Point mutations in a nanobody modelled against an actinomycete methylase

Target methylase: MRPGPASSSRPLGAITRGTTGHNRLRRSDRWLVHSSRVRTALQAAADPLVVDLGYGALPVTTLELAIRLRQVRVDVRVLGLEIDPQRVRAGQAAATAGVEFALGGFELGGHRPVLVRAFNVLRQYPVEEVPGAWAVMQRSLAPGGLIVDGTCDELGRRCCWVLLDASSALSLTLACDPFAIERPSDLAERLPKVLIHHNVAGQPIHTLLRAADRAWASVAGHGVFGPRVRWRAMVELLVADGFPLTAPRRSVRDGVLTVPWSFVAPVG

Starting nanobody (VHH): QLQLVESGGGLVQAGGSLRLSCTASGSTYDMGWFRQGPGKEREFVAYIVSSDGYTYYADSVKGRFTISRDNAKNTLYLQMNSLKSEDTAVYYCAAALSPWTGKFVWGKGTRVTVSS

Structure prediction before any mutation:
Amino acid sequence: MRPGPASSSRPLGAITRGTTGHNRLRRSDRWLVHSSRVRTALQAAADPLVVDLGYGALPVTTLELAIRLRQVRVDVRVLGLEIDPQRVRAGQAAATAGVEFALGGFELGGHRPVLVRAFNVLRQYPVEEVPGAWAVMQRSLAPGGLIVDGTCDELGRRCCWVLLDASSALSLTLACDPFAIERPSDLAERLPKVLIHHNVAGQPIHTLLRAADRAWASVAGHGVFGPRVRWRAMVELLVADGFPLTAPRRSVRDGVLTVPWSFVAPVG
Amino acid sequence: QLQLVESGGGLVQAGGSLRLSCTASGSTYDMGWFRQGPGKEREFVAYIVSSDGYTYYADSVKGRFTISRDNAKNTLYLQMNSLKSEDTAVYYCAAALSPWTGKFVWGKGTRVTVSS
Repeated sequence: MRPGPASSSRPLGAITRGTTGHNRLRRSDRWLVHSSRVRTALQAAADPLVVDLGYGALPVTTLELAIRLRQVRVDVRVLGLEIDPQRVRAGQAAATAGVEFALGGFELGGHRPVLVRAFNVLRQYPVEEVPGAWAVMQRSLAPGGLIVDGTCDELGRRCCWVLLDASSALSLTLACDPFAIERPSDLAERLPKVLIHHNVAGQPIHTLLRAADRAWASVAGHGVFGPRVRWRAMVELLVADGFPLTAPRRSVRDGVLTVPWSFVAPVG
Repeated sequence: QLQLVESGGGLVQAGGSLRLSCTASGSTYDMGWFRQGPGKEREFVAYIVSSDGYTYYADSVKGRFTISRDNAKNTLYLQMNSLKSEDTAVYYCAAALSPWTGKFVWGKGTRVTVSS
């Protein structure tokens, strides 16, 4: 089979700040490994190619992603893409079996991955450009492919991400180290670009975060057993209060909740 | 203008079953069922994501209710088994109008009464 379109075109996108470090993306990695949607996509793929878009100044989180995704599909291949040639050279120096680095942007270097991770990329773009960037990536997905558009703080303790398939946004996930928050709405600072300016009265994301803060306050007594237990109690109360969300049943290490996109998407 | 029409409600004995239907007059994205019991606020029951069929359920109905969708008939279903008196409510169908916005359209509702 011949390769896709010629790669002489310039990659789509602008150079990001590139901040990264060891374990910064561990919470999203753990979520990916245990997500039924992601597991299905990786396990069913004819070619288990994963793109780590905009991996930044150091390739460490790309290498970590590959190690973790091998728990789902042992022959996964991870391709780190960057638009800054210096970052590409740094990544290529760290290349290893099943992990490569190349020049590429939203067009994904002409590749057709089954999974794209784009953390801390789109937050640096004007909000009006985000749907276009999503569309470019979506058109390049392999059948059944998924995109994660995420944002996190420097140490990965406060995180949010949108999961997309080829045609739509599927869900929003909020994730944190429960020891690193005073209240759930602290995560608003890391909302994806499409949501961050919509955390205002009348918007569904604001309604969710206010409800989460109220639930968190009302279960303060569970804090005697630690903030992880308190987070779990908060999620249980939100479900009881009628929010359509999911969270991991077994582990409470990460404070995580996932809602369908339509319940948090901007109105108006 | 998108319209949603629910059907299948009625009177049923505790432990019985009902199947609710909701037919949409046009294109929809995600869809769900909500209910409002006497003197209570509207609460989430079940939800299905259009693109991959992923489902969400309220804890109170898990294992008893099943949401499903027939895209060819543009119809949403709720199979309700092992009904309890607490399930008595008006059941509303809701549909998202777009994969990117949070605007919903609501049906008029169908009444379910579970007698003990």

Residues are numbered sequentially along each chain, not by an antibody scheme. All structures and outcomes here were computed, and none was measured.

In the starting model, the nanobody covered parts of two target segments, V239 to P266 and D165 to S168, along with the helical residues R37 and W134. Nanobody F34, F44, Y47, Y56 and F104 lay against a largely nonpolar surface around target P244, P260 and F263, and nanobody W100 rested on target W134. Among the polar contacts, nanobody D30 and Y47 hydrogen-bonded to target S262, and nanobody D52 paired with target R37. Each design added one mutation to the reference, the best sequence up to that point, and was compared with it.

Design 1, S51H, scored below the starting nanobody. The serine had hydrogen-bonded to target D165 and S168, whereas histidine bonded to S167. Nanobody F44 and Y47 gained packing on target F243 and P244, respectively, while D59 left target V239, suggesting that the larger side chain shifted the fit.

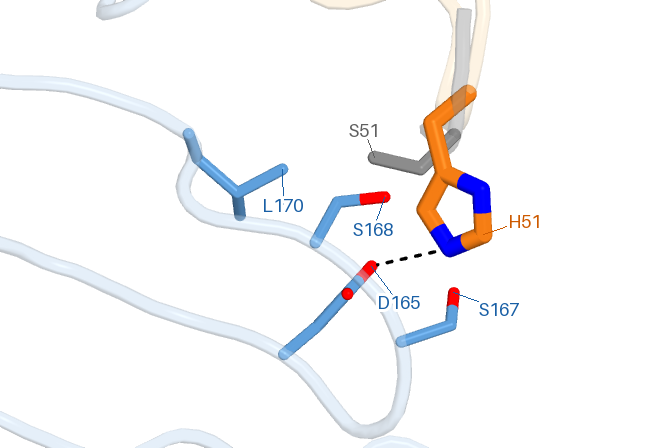
S51H, with the old side chain in gray, the new one in orange, and target D165, S167, S168 and L170 in blue. Only one of the repeated predictions is pictured each time, with dashes for its possible hydrogen bonds; only those that persist from model to model count as bonds in the text.

Design 2, S51M, was predicted to impair binding severely. Methionine has no hydroxyl to offer target D165 and S168, and its long nonpolar chain probably suited that polar spot poorly. The nanobody could not be placed reliably, so no new contacts could be assigned.

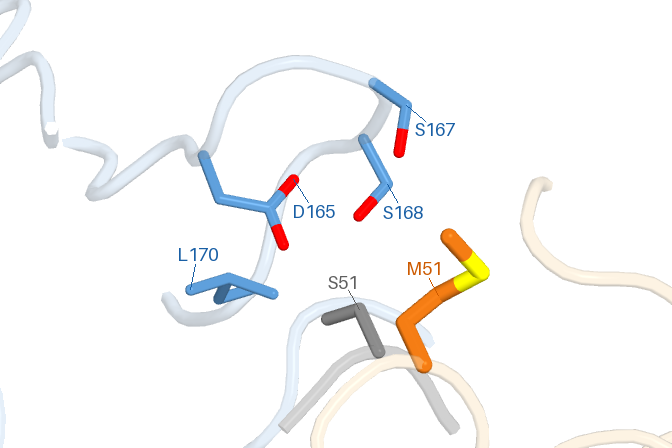
S51M beside target D165, S167, S168 and L170.

In design 3, D52N was predicted to be strongly deleterious. The aspartate had formed a salt bridge with target R37, and with asparagine the binding mode became uncertain. Because asparagine keeps nearly the same shape but is neutral, the lost charge was the likely cause.

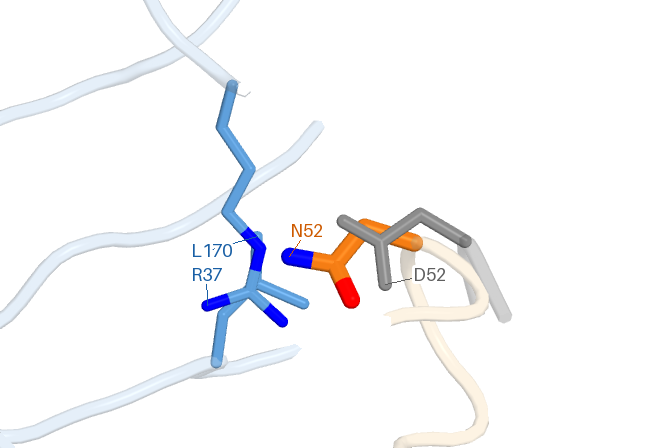
D52N overlaid on the reference pose, with target R37 and L170.

Design 4, S51G, was predicted to improve binding and became the reference. Glycine gave up the serine's hydrogen bonds and only grazed target D165, S168 and L170, but nanobody V49 now packed against L170. Removing the side chain may have let the loop settle closer, making a hydrophobic contact worth more than the polar ones it replaced.

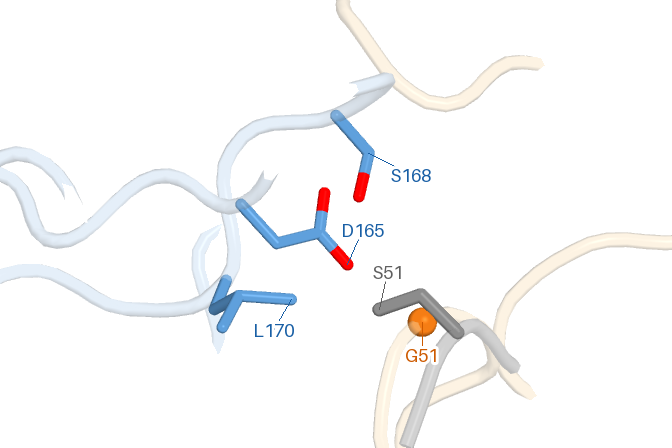
S51G near target D165, S168 and L170.

Design 5 added Y56F and scored far below this new reference. The tyrosine had lain across target P244, L245, T246, V259 and P260, but phenylalanine gave no dependable complex. Only the hydroxyl was removed, and it had no assigned hydrogen bond, so the contacts did not explain the loss.

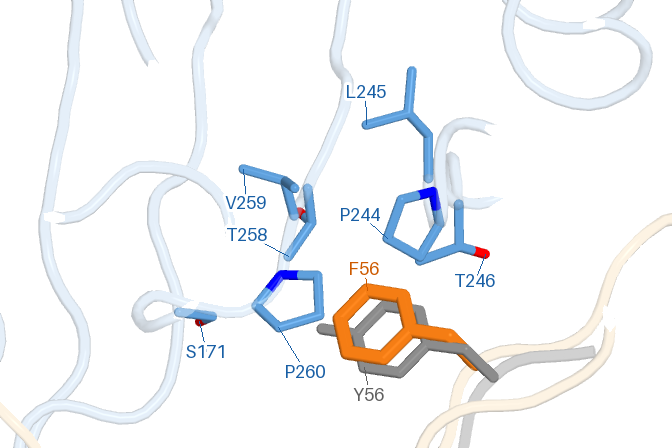
Y56F among target S171, P244, L245, T246, T258, V259 and P260.

D30L, in design 6, was predicted to weaken binding greatly. Leucine is branched like aspartate but cannot make its hydrogen bond to target S262. That loss may explain why the nanobody's position became ill-defined.

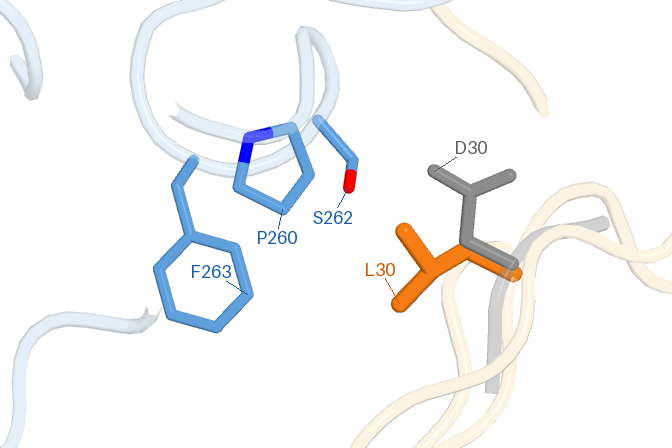
D30L superimposed on the reference pose, with target P260, S262 and F263.

Design 7 carried K103N and also fell far below the reference. The lysine had merely brushed V267 and G268 at the target's C terminus, yet the variant had no convincing orientation. Such light contact did not account for the result, although an effect on charge or loop shape was possible.

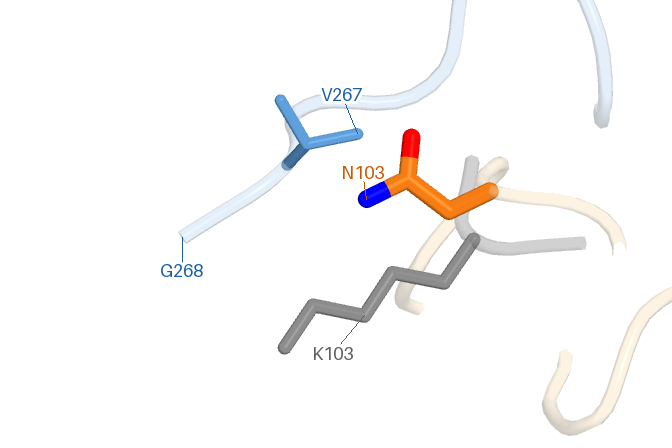
K103N laid onto the reference pose, beside target V267 and G268.

In design 8, D30S was predicted to be highly deleterious. Serine could in principle have kept a hydrogen bond to target S262, but no reliable complex emerged. Together with D30L, this suggested that polarity alone was insufficient and that the reach or charge of aspartate mattered.

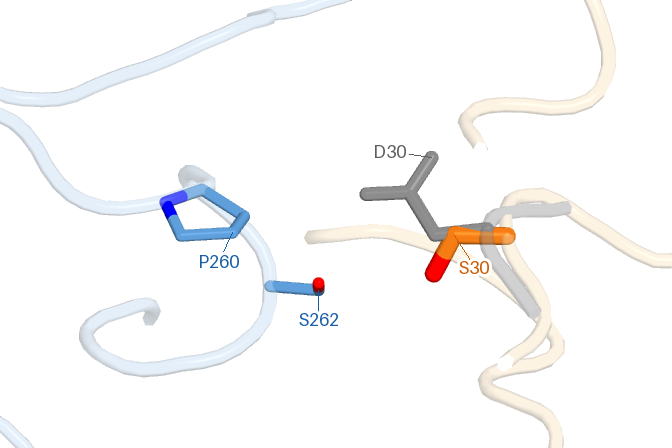
D30S overlaid on the reference pose, with target P260 and S262.

Design 9, P99A, was predicted to impair binding. Proline had packed against target S168, whereas alanine only skimmed S168, A169 and W261. A new contact between nanobody D52 and target L170 apparently did not compensate. The proline ring may have supplied both a close fit and a useful restraint on the loop.

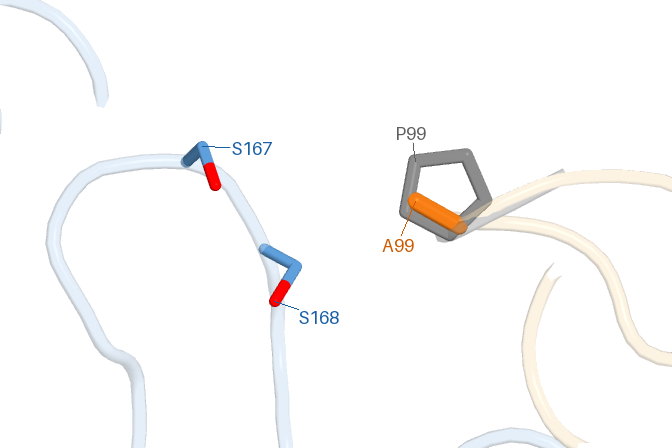
P99A next to target S167 and S168.

With Y47E, design 10 scored far below the reference. The tyrosine had packed against target P260 and F263 while hydrogen-bonding to S262, and the variant could not be positioned with confidence. Glutamate removed the aromatic surface and presumably brought a charge too close to nonpolar side chains.

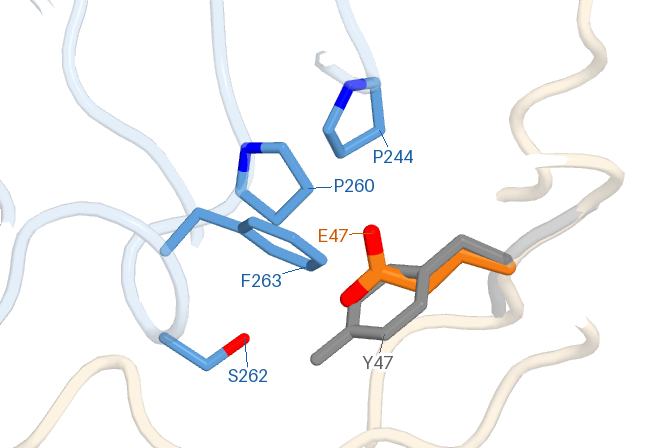
Y47E superimposed on the reference pose, with target P244, P260, S262 and F263.

A large loss of binding was predicted for design 11, D52G. Glycine could provide neither the salt bridge nor the packing that aspartate had made with target R37, and the docking became uncertain. As with D52N, the missing carboxylate offered the simplest explanation.

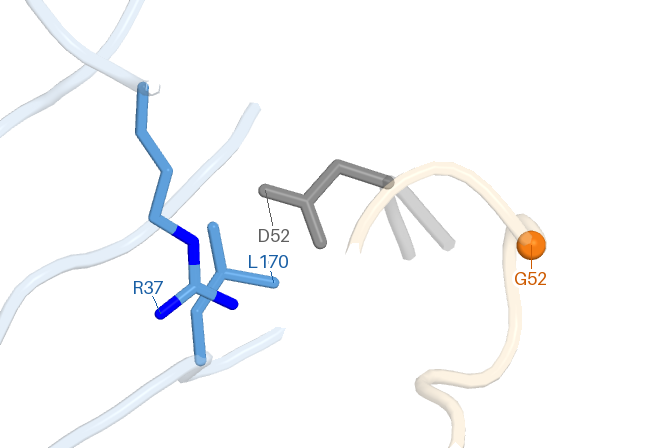
D52G laid onto the reference pose, near target R37 and L170.

Design 12, F104T, was predicted to be strongly deleterious. The phenylalanine had rested against target S262, and no trustworthy arrangement was found with threonine. The small, polar side chain probably could not cover the same surface or support the neighbouring loop as the ring had.

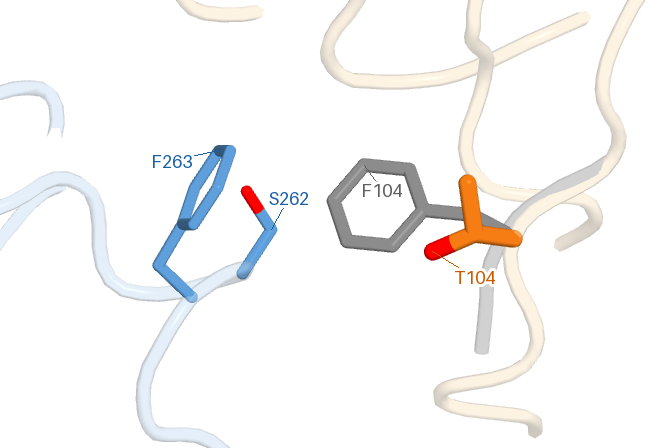
F104T overlaid on the reference pose, with target S262 and F263.

Design 13, P99L, scored far below the reference. Leucine still packed against target S168 and gained a backbone hydrogen bond to target W261. However, nanobody W100 lost its own backbone bond to W261, along with its packing on target S167 and A169. As with P99A, the result suggested that proline held this loop in a favorable shape.

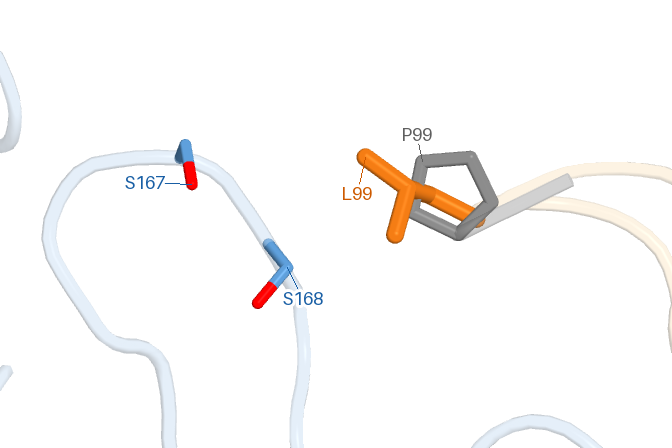
P99L beside target S167 and S168.

In design 14, W100Y was predicted to be strongly beneficial, and it joined S51G in the reference. Tryptophan had packed against target W134, L164, S167, S168 and A169. Tyrosine kept the packing on W134, S168 and A169 and the backbone bond to W261, and it added hydrogen bonds to Q138 and the backbone of S167. Nanobody P99 also gained a main-chain hydrogen bond with target A169. The smaller, hydroxyl-tipped ring appeared to suit a site that offered polar partners beside an aromatic surface.

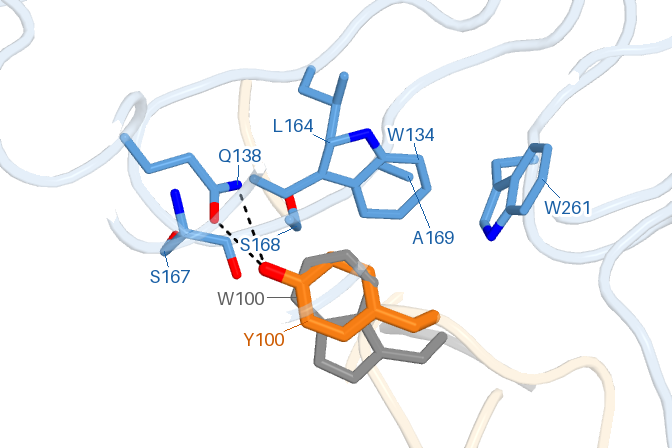
W100Y among target W134, Q138, L164, S167, S168, A169 and W261.

Design 15 introduced G51E into this reference and was predicted to impair binding severely. Glycine had sat lightly against target D165, S168 and L170, whereas glutamate left the complex poorly defined. Added bulk and repulsion from D165 were both plausible causes.

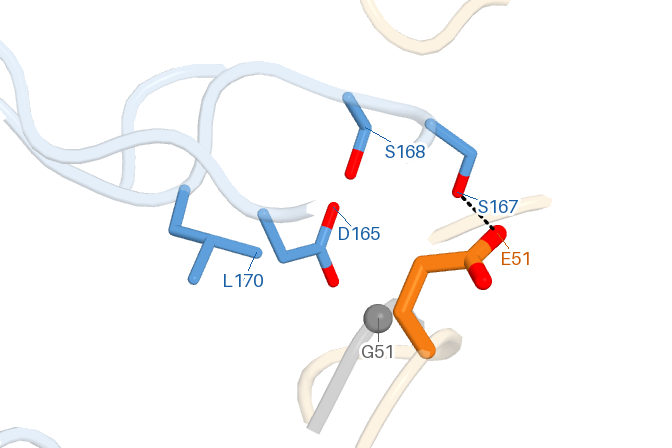
G51E near target D165, S167, S168 and L170.

Design 16, G51S, restored the original serine and scored below the reference. The hydrogen bond to target D165 returned, but nanobody D30, V49 and Y56 lost packing on target S262, L170 and L245, respectively. This mirrored design 4 and supported the inference that even a small side chain here hindered close approach.

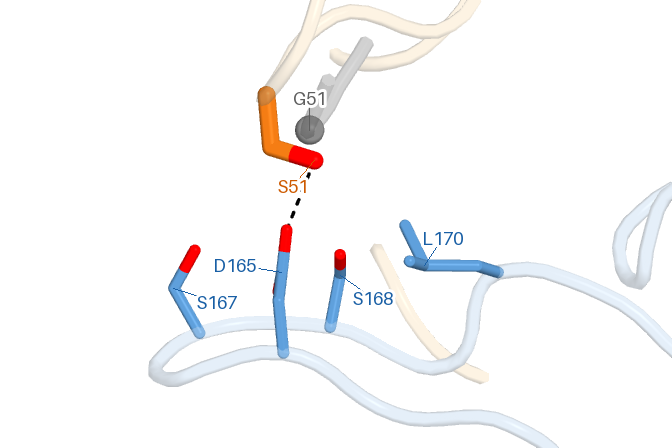
G51S with target D165, S167, S168 and L170.

The best sequence overall was design 14, S51G/W100Y, which scored far above the starting nanobody and had a confidently predicted interface.

Final nanobody: QLQLVESGGGLVQAGGSLRLSCTASGSTYDMGWFRQGPGKEREFVAYIVSGDGYTYYADSVKGRFTISRDNAKNTLYLQMNSLKSEDTAVYYCAAALSPYTGKFVWGKGTRVTVSS

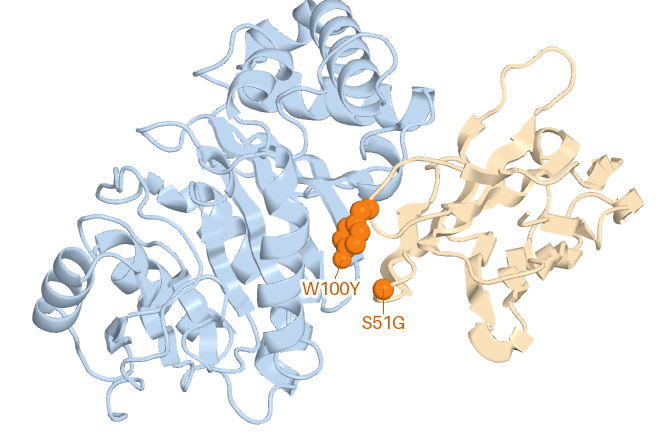
The whole final complex, with the target in pale blue, the nanobody in pale orange and the S51G/W100Y positions as orange spheres.

For this target, the predictions favored a broad aromatic face supported by well-placed polar groups. Nanobody F34, F44, Y47, Y56 and F104 covered the surface around target P244, P260 and F263. Replacing the ring at 47 or 104 was heavily penalized, and position 56 preferred tyrosine even to phenylalanine. Aspartate was favored at nanobody position 52, opposite target R37, and at 30, opposite target S262, and none of the neutral replacements tried could stand in for it.

At nanobody position 100, the predictions favored tyrosine, which packed against target W134 while hydrogen-bonding to Q138 and S167, with proline before it at 99. At nanobody position 51 they favored glycine, with V49 resting on target L170. The changes to avoid were adding a side chain at 51, neutralizing either aspartate, and replacing P99 or the aromatic residues at 47, 56 and 104. Nanobody K103 was also best retained, despite how little it touched the target.